# Editing a minibinder against ribosomal protein bS6

The target is the bacterial small ribosomal subunit protein bS6.

Target sequence: MFARKYETIVIVNPESGEEGLDRALGRMREALESTGGREVRLEDWGVRRLAYELGKSTKGHYLYMLFLGANTTVVEMERLLQITEPVLKYQTILLEDRVAIEAFDFEAASKELSVMGRQSQRQEVSA

Starting binder sequence: NFLEEIRSIKDPKERLKYLYQTLDMLNMGFAAATTEESARQYERMLRELAEMEKEIRREIEEEQ

In silico complex, binder last:
């Protein structure tokens, strides 16, 4: 069985705090559930200065998700994010067009943090 | 399509700002890329934005 591999980066209004992050994450997971997608890895990149302001915000809280799904997964995810108030911006990238799910090593992929993820985790005490 | 979203912004100065924020997001994604396939996808998108930036800047110059 085959899927596509995607990354979505979301910028959330930092003034909304943890509730805003939870809402954004909940929408992404709702899209995965409704389309049969699979979350692979979630990274919290923390609050960072924006290169250019979005609305009146000069800072954003960055979330990153690696997931397997279909084009319908991305359409639904972006639709939900677009109507989620604390979400300032999002961008999805197709990384691989065809991934054999049976051969995909979810364990390894879930633990392979990006450079941004490693930097953010170093500033936070895990567990 | 993120290119179409950027193109829909009528004020070219605002369009350029939105483009730069998109570019910043993609540069962070590119830095985070863990595979050559991922990096190639980000590079393609960054190249498309670079071409669009040139178009927007020419439009701004012509208005002045």
């Amino acid at each position: 069985m085959f899927a596509r591999k995607y990354e979505t980066i979301v910028i959330v209004n930092p003034e909304s705090g943890e509730e805003g992050l939870d809402r954004a994450l909940g929408r992404m997971r709702e899209a995965l559930e409704s389309t049969g997608g699979r979350e692979v890895r979630l990274e919290d990149w923390g609050v960072r200065r924006l290169a250019y302001e979005l609305g009146k915000s000069t800072k954003g809280h960055y979330l990153y998700m690696l997931f397997l799904g279909a084009n319908t997964t991305v359409v639904e995810m972006e639709r939900l994010l677009q109507i989620t108030e604390p979400v300032l911006k999002y961008q999805t990238i197709l990384l691989e067009d065809r991934v054999a799910i049976e051969a995909f090593d979810f364990e390894a992929a879930s633990k392979e943090l990006s450079v941004m993820g490693r930097q953010s985790q170093r500033q936070e005490v895990s567990a | 399509n993120f290119l179409e979203e950027i193109r829909s912004i009528k004020d070219p100065k605002e369009r350029l700002k939105y483009l730069y924020q998109t570019l910043d997001m993609l540069n962070m994604g590119f830095a985070a890329a863990t595979t050559e396939e991922s990096a190639r996808q980000y590079e393609r998108m960054l190249r498309e934005l670079a071409e669009m930036e040139k178009e927007i800047r020419r439009e701004i110059e012509e208005e002045q």

All structures and binding effects described here come from computational prediction, not from laboratory measurement.

## D24Q

The starting design is the first template, the best design so far against which a variant is judged. Its Asp24, in helix 2, touches target Ala51 and hydrogen-bonds to Tyr62. D24Q is predicted to improve binding and becomes the template. Gln24 keeps both partners, adds contact with Leu50, and hydrogen-bonds to the backbone of Arg49 and Ala51. Its longer reach and ability to donate hydrogen bonds probably suit this target loop.

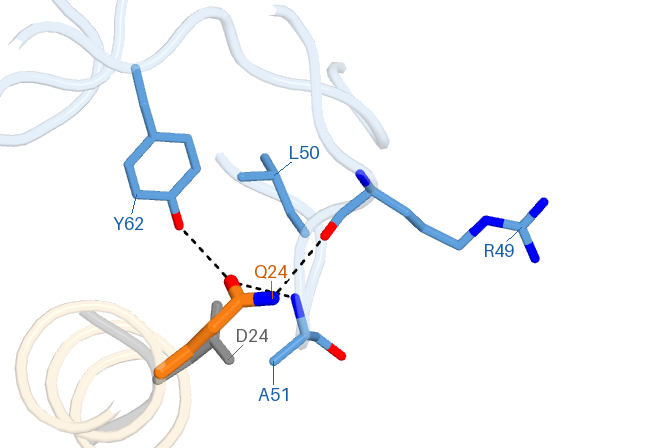
D24Q beside target Arg49, Leu50, Ala51 and Tyr62, with the old side chain gray, the new one orange and target residues blue. These views use one predicted model apiece and draw its polar contacts as dashes; some don't hold up in repeat predictions, and the text doesn't count them.

## Q21R+T22I

Binder Gln21 lies against target Leu50, Leu54 and Lys89 and hydrogen-bonds to the loop backbone and Tyr62, while binder Thr22 hydrogen-bonds to Lys89. The variant ranks far lower. No reliable pose emerges, so new contacts cannot be read. Placing a positive charge near Lys89 while removing its hydrogen-bond partner may be responsible.

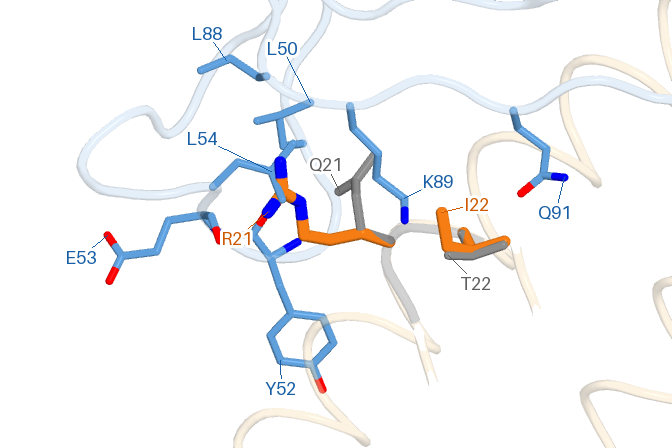
Q21R+T22I laid onto the earlier design's pose, near target Leu54 and Lys89.

## M25I+M45A

Binder Met25 rests on target strand residues Ile9, Ile11, Lys89, Tyr90 and Gln91, and binder Met45, in helix 3, meets Ile93. Predicted binding is greatly improved, and both edits are carried forward. Ile25 keeps all those partners except Lys89, while Ala45 only grazes Ile93. Contacts with the target loop also shift: binder Gln21 now bonds to the Glu53 backbone, and Gln24 to that of Tyr52. Replacing flexible methionines with compact side chains may seat the helices better, but neither edit can be credited alone.

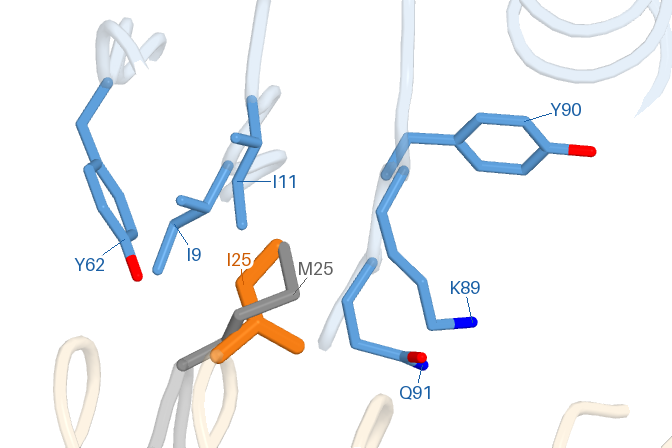
M25I against target Ile9, Ile11, Tyr90 and Gln91.

## Y20R+M28A

Binder Tyr20 lies against target Tyr52, and binder Met28 spans Trp45, Arg48, Tyr62 and Met116. The pair is predicted to be tolerated, with no clear gain, so the template stays. Arg20 still meets Tyr52, but Ala28 reaches only Tyr62, and binder Ala32 loses its backbone hydrogen bond to target Val115. The contacts do not explain why these losses cost so little.

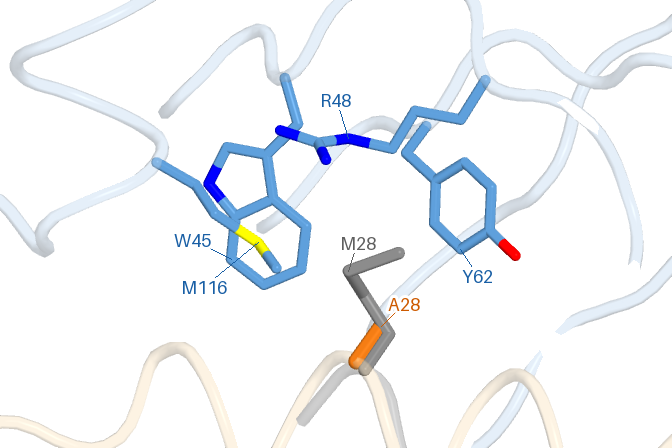
M28A near target Trp45, Arg48, Tyr62 and Met116.

## Y20F+E37M

This variant removes the hydroxyl from binder Tyr20, the partner of target Tyr52. It also replaces binder Glu37, which forms a salt bridge with target Lys5 and touches Leu95 and the like-charged Glu96. It is predicted to bind far worse. The binder adopts another pose, with Phe20 against target Leu113, Val115 and Met116 and no stable partner for Met37. Losing either polar group could have loosened the original arrangement.

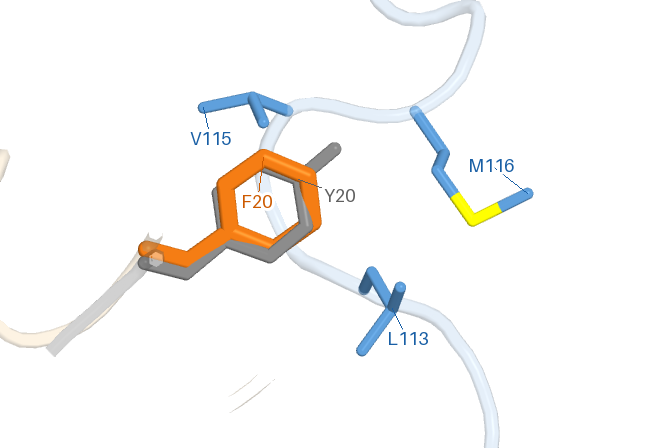
Y20F near target Leu113, Val115 and Met116, with the old binder laid onto the new pose.

## Q21R+A31L

Binder Gln21 bonds to the backbone of target Glu53 and touches Leu54 and Lys89; binder Ala31 only brushes Val115 and Met116. Together the edits are predicted to impair binding severely. Arg21 keeps the glutamine's contacts and Leu31 gains none, while the bond from binder Ala32 to Val115 and the salt bridge from binder Glu37 to Lys5 disappear. Repulsion from Lys89 is again plausible, as is displacement by the bulkier leucine.

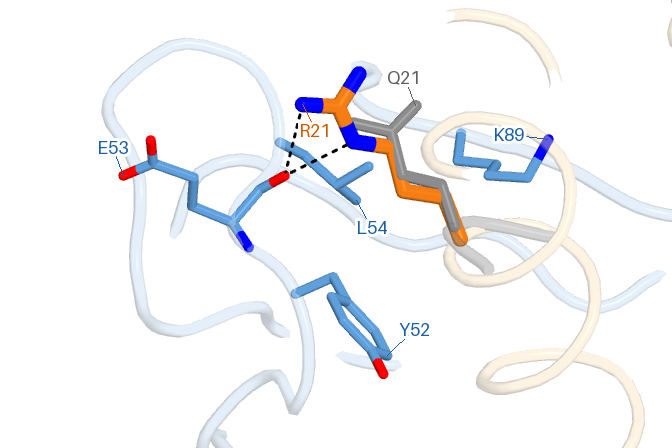
Q21R beside target Tyr52, Glu53, Leu54 and Lys89.

## F2K+A32S

Binder Phe2, in helix 1, touches target Gln91. Binder Ala32 sits against Trp45 and Met116 and pairs its backbone with that of Val115. The variant ranks far lower. In its altered pose, Lys2 grazes target Arg49 and Ser32 hydrogen-bonds to Lys89. Both edits put polar groups where nonpolar ones made contact, which may disfavor the template's pose.

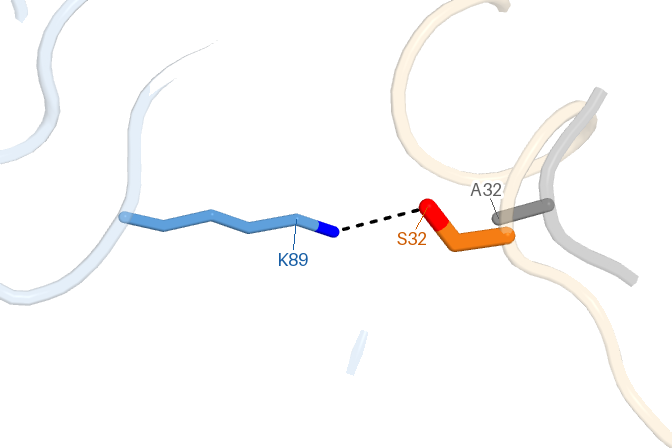
A32S near target Lys89, with the old binder laid onto the new pose.

## S38E

Binder Ser38, in helix 3, makes only slight contact with target Glu7 and Leu95. S38E is predicted to be highly damaging. The pose changes, and Glu38 finds no lasting partner. A larger, negative side chain would probably be crowded here and repelled by Glu7, so even a position with little contact can be constrained.

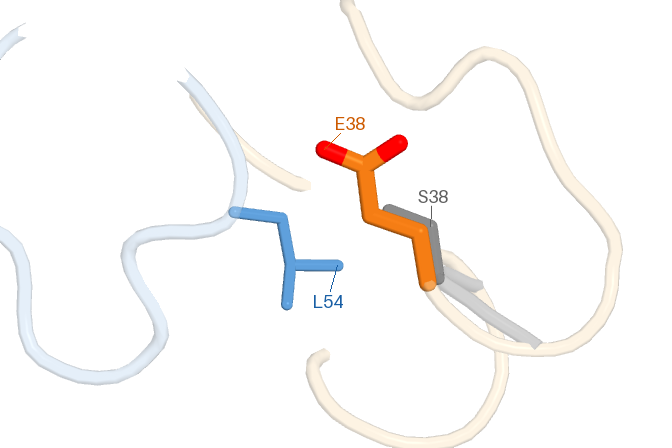
S38E with target Leu54, the old binder laid onto the new pose.

## M28Y+Y42I

Binder Met28 covers the target patch around Trp45 and Tyr62, while binder Tyr42 hydrogen-bonds to Glu7 and touches Ile93. Predicted binding is sharply reduced. The binder repositions so that Tyr28 bonds to Glu7 and lies against Ile9 and Ile93, leaving Ile42 without a steady contact. The new tyrosine appears to take over the old one's site at the expense of the original fit.

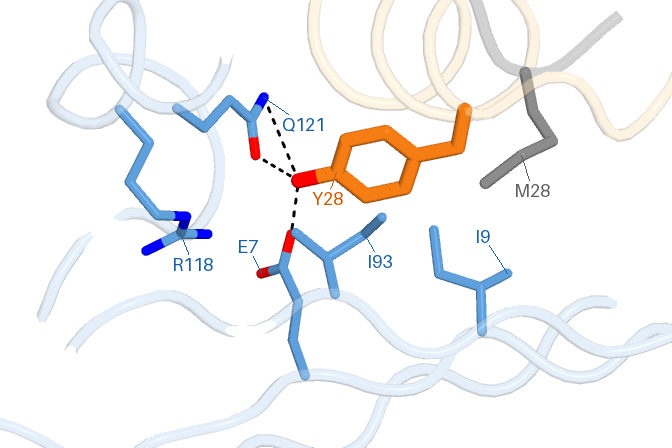
M28Y near target Glu7, Ile9 and Ile93, with the old binder laid onto the new pose.

## Y20R

Here the only edit is to binder Tyr20, the neighbor of target Tyr52. The variant is predicted to bind much worse. Arg20 still touches Tyr52, so the contacts offer no clear cause. An aromatic ring may be the better partner, but the same edit was tolerated alongside M28A, so its predicted cost seems to depend on context.

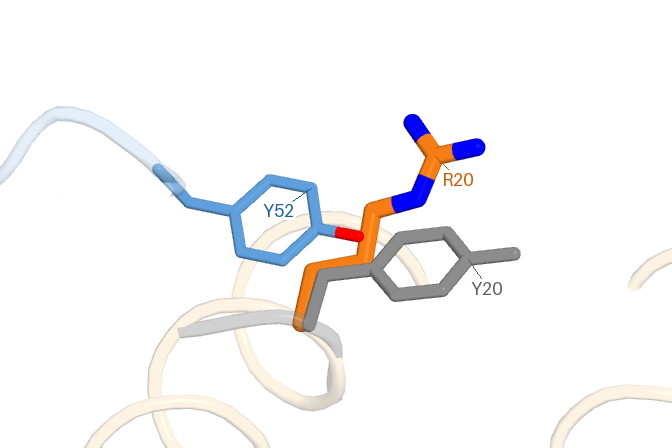
Y20R beside target Tyr52.

## A31E+Q41A

Binder Ala31 skims target Val115 and Met116, and binder Gln41 rests against Leu95. The pair is predicted to be advantageous and enters the template. Glu31 remains in marginal contact with the same residues, and Ala41 lightly touches Ile93, Leu94 and Leu95. Alanine may suit this nonpolar strand and stabilize helix 3, but no strong new contact accounts for the gain, and the edits' contributions are not separated.

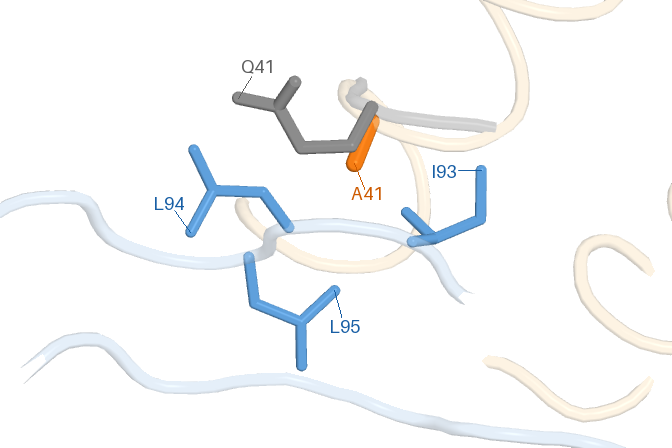
Q41A beside target Ile93, Leu94 and Leu95.

## A33S+A41P

Binder Ala33, in a loop, grazes target Val115, and binder Ala41 lightly meets the strand from Ile93 to Leu95. Predicted binding is essentially unchanged, and the template is retained. Ser33 remains peripheral. Pro41 fits more closely against Ile93 and Leu95, but binder Glu37 loses its salt bridge to target Lys5, so gain and loss may cancel.

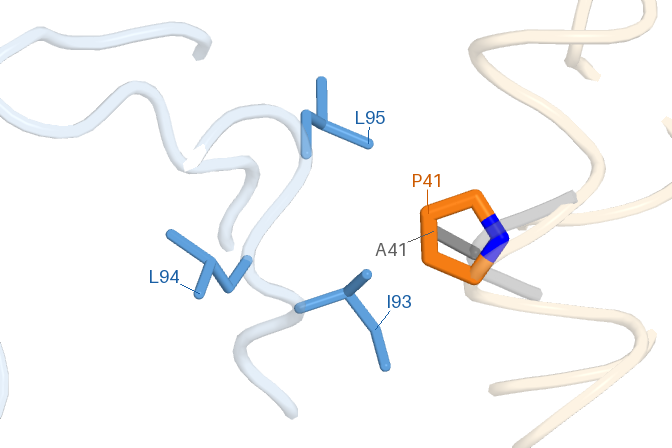
A41P beside target Ile93, Leu94 and Leu95.

## Y20R+Q24E

Binder Tyr20 touches target Tyr52, while binder Gln24 lies along Leu50 and Tyr52 and bonds to the backbone of Ala51 and Tyr52. This variant ranks far below the template. Arg20 adds a hydrogen bond to Tyr52, but Glu24 loses contact with that residue, keeping its backbone bond only to Ala51. Glutamate lacks the amide's donor group, which may matter, although Y20R could account for the decline by itself.

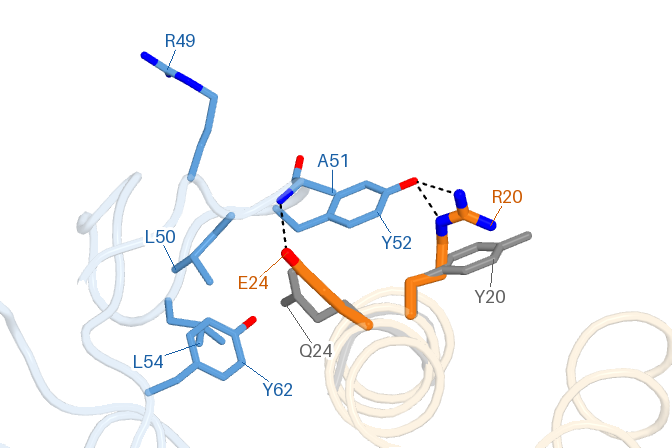
Y20R+Q24E beside target Leu50, Ala51 and Tyr52.

## Q21E+T22V

Binder Gln21 bonds to the backbone of target Glu53 and touches Leu54 and Lys89, and binder Thr22 bonds to Lys89. The edits are predicted to be tolerated, ranking about level with the template, and are not kept. Glu21 loses the backbone bond but forms a salt bridge with Lys89, while Val22 meets Gln91. The salt bridge may offset the lost hydrogen bonds, consistent with Lys89 preferring a negative neighbor to arginine.

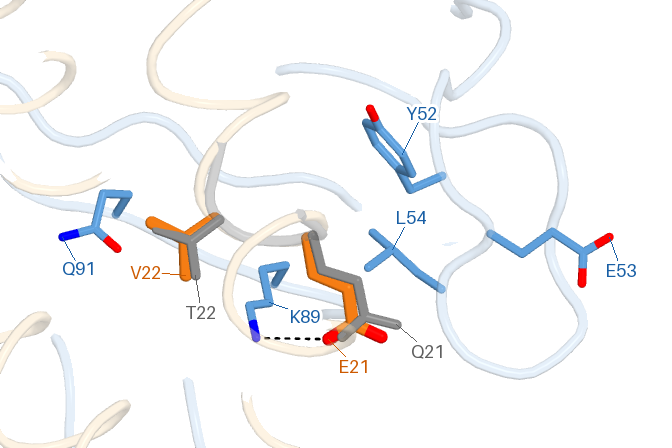
Q21E+T22V near target Glu53, Leu54, Lys89 and Gln91.

## M28F+A45L

Binder Met28 contacts target Trp45, Arg48, Tyr62 and Met116, and binder Ala45 just reaches Ile93. The variant is predicted to bind worse. Leu45 makes fuller contact with Ile93, but Phe28 loses Trp45. Nearby contacts rearrange, and binder Ala32 loses its backbone bond to Val115. The added bulk at one or both positions may nudge helix 2 out of place.

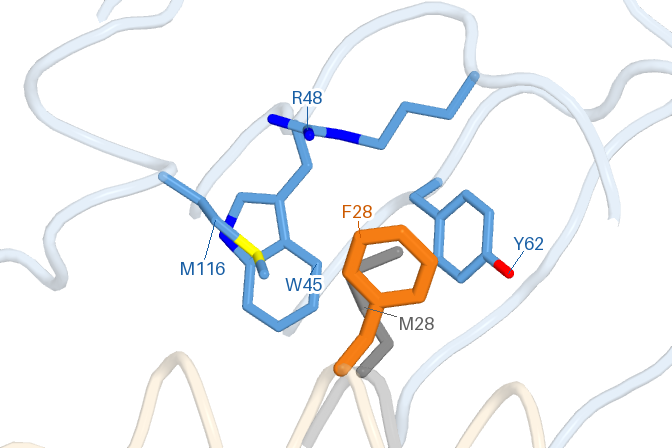
M28F among target Trp45, Arg48, Tyr62 and Met116.

## Q24L

Binder Gln24 both touches the target loop around Ala51 and hydrogen-bonds to its backbone. Q24L is predicted to impair binding greatly. Leu24 lies against Leu50, Ala51 and Tyr52 but cannot form the side-chain hydrogen bonds, and binder Gln21 also loses its bond to Glu53. Nonpolar contact alone apparently cannot satisfy this loop's exposed backbone.

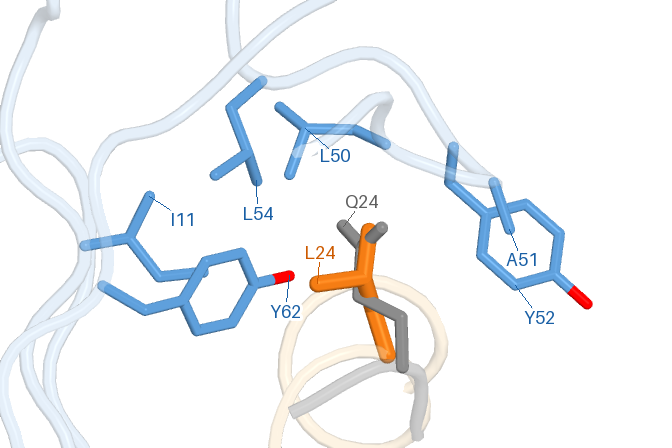
Q24L beside target Leu50, Ala51 and Tyr52.

## D24Q+M25I+A31E+Q41A+M45A

The best design overall carries these edits. It is predicted to bind far better than the starting design, and its interface is modelled with confidence.

Final binder sequence: NFLEEIRSIKDPKERLKYLYQTLQILNMGFEAATTEESARAYERALRELAEMEKEIRREIEEEQ

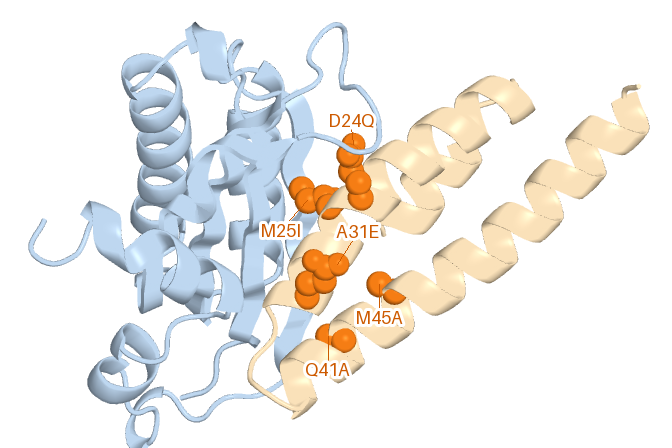
The final complex, with the target pale blue, the binder pale orange and side chains that differ from the start as orange spheres.

## What the predictions favor against bS6

Binder helix 2 carries most of the interface. The predictions favor glutamine at binder position 24, where its amide bonds to the target loop backbone and outperforms both aspartate and leucine. Tyrosine is the safest choice at 20, against target Tyr52. Near target Lys89, Gln21 with Thr22 or Glu21 with Val22 serve about equally, whereas both variants with Arg21 rank far lower.

The target's nonpolar surface is best matched by modest side chains. The favored binder has Ile25 over target Ile9 and Ile11, Met28 and Ala32 against Trp45, and alanines at 41 and 45 near Ile93. In helix 3, it keeps Glu37 opposite target Lys5, and a small Ser38 and a hydrogen-bonding Tyr42 beside Glu7. Most of these preferences rest on paired edits and are correspondingly tentative.

The predictions argue most directly against glutamate at binder position 38, leucine at 24 and, unless Ala28 accompanies it, arginine at 20. Aromatic rings at 28 are also suspect, though neither was tried alone.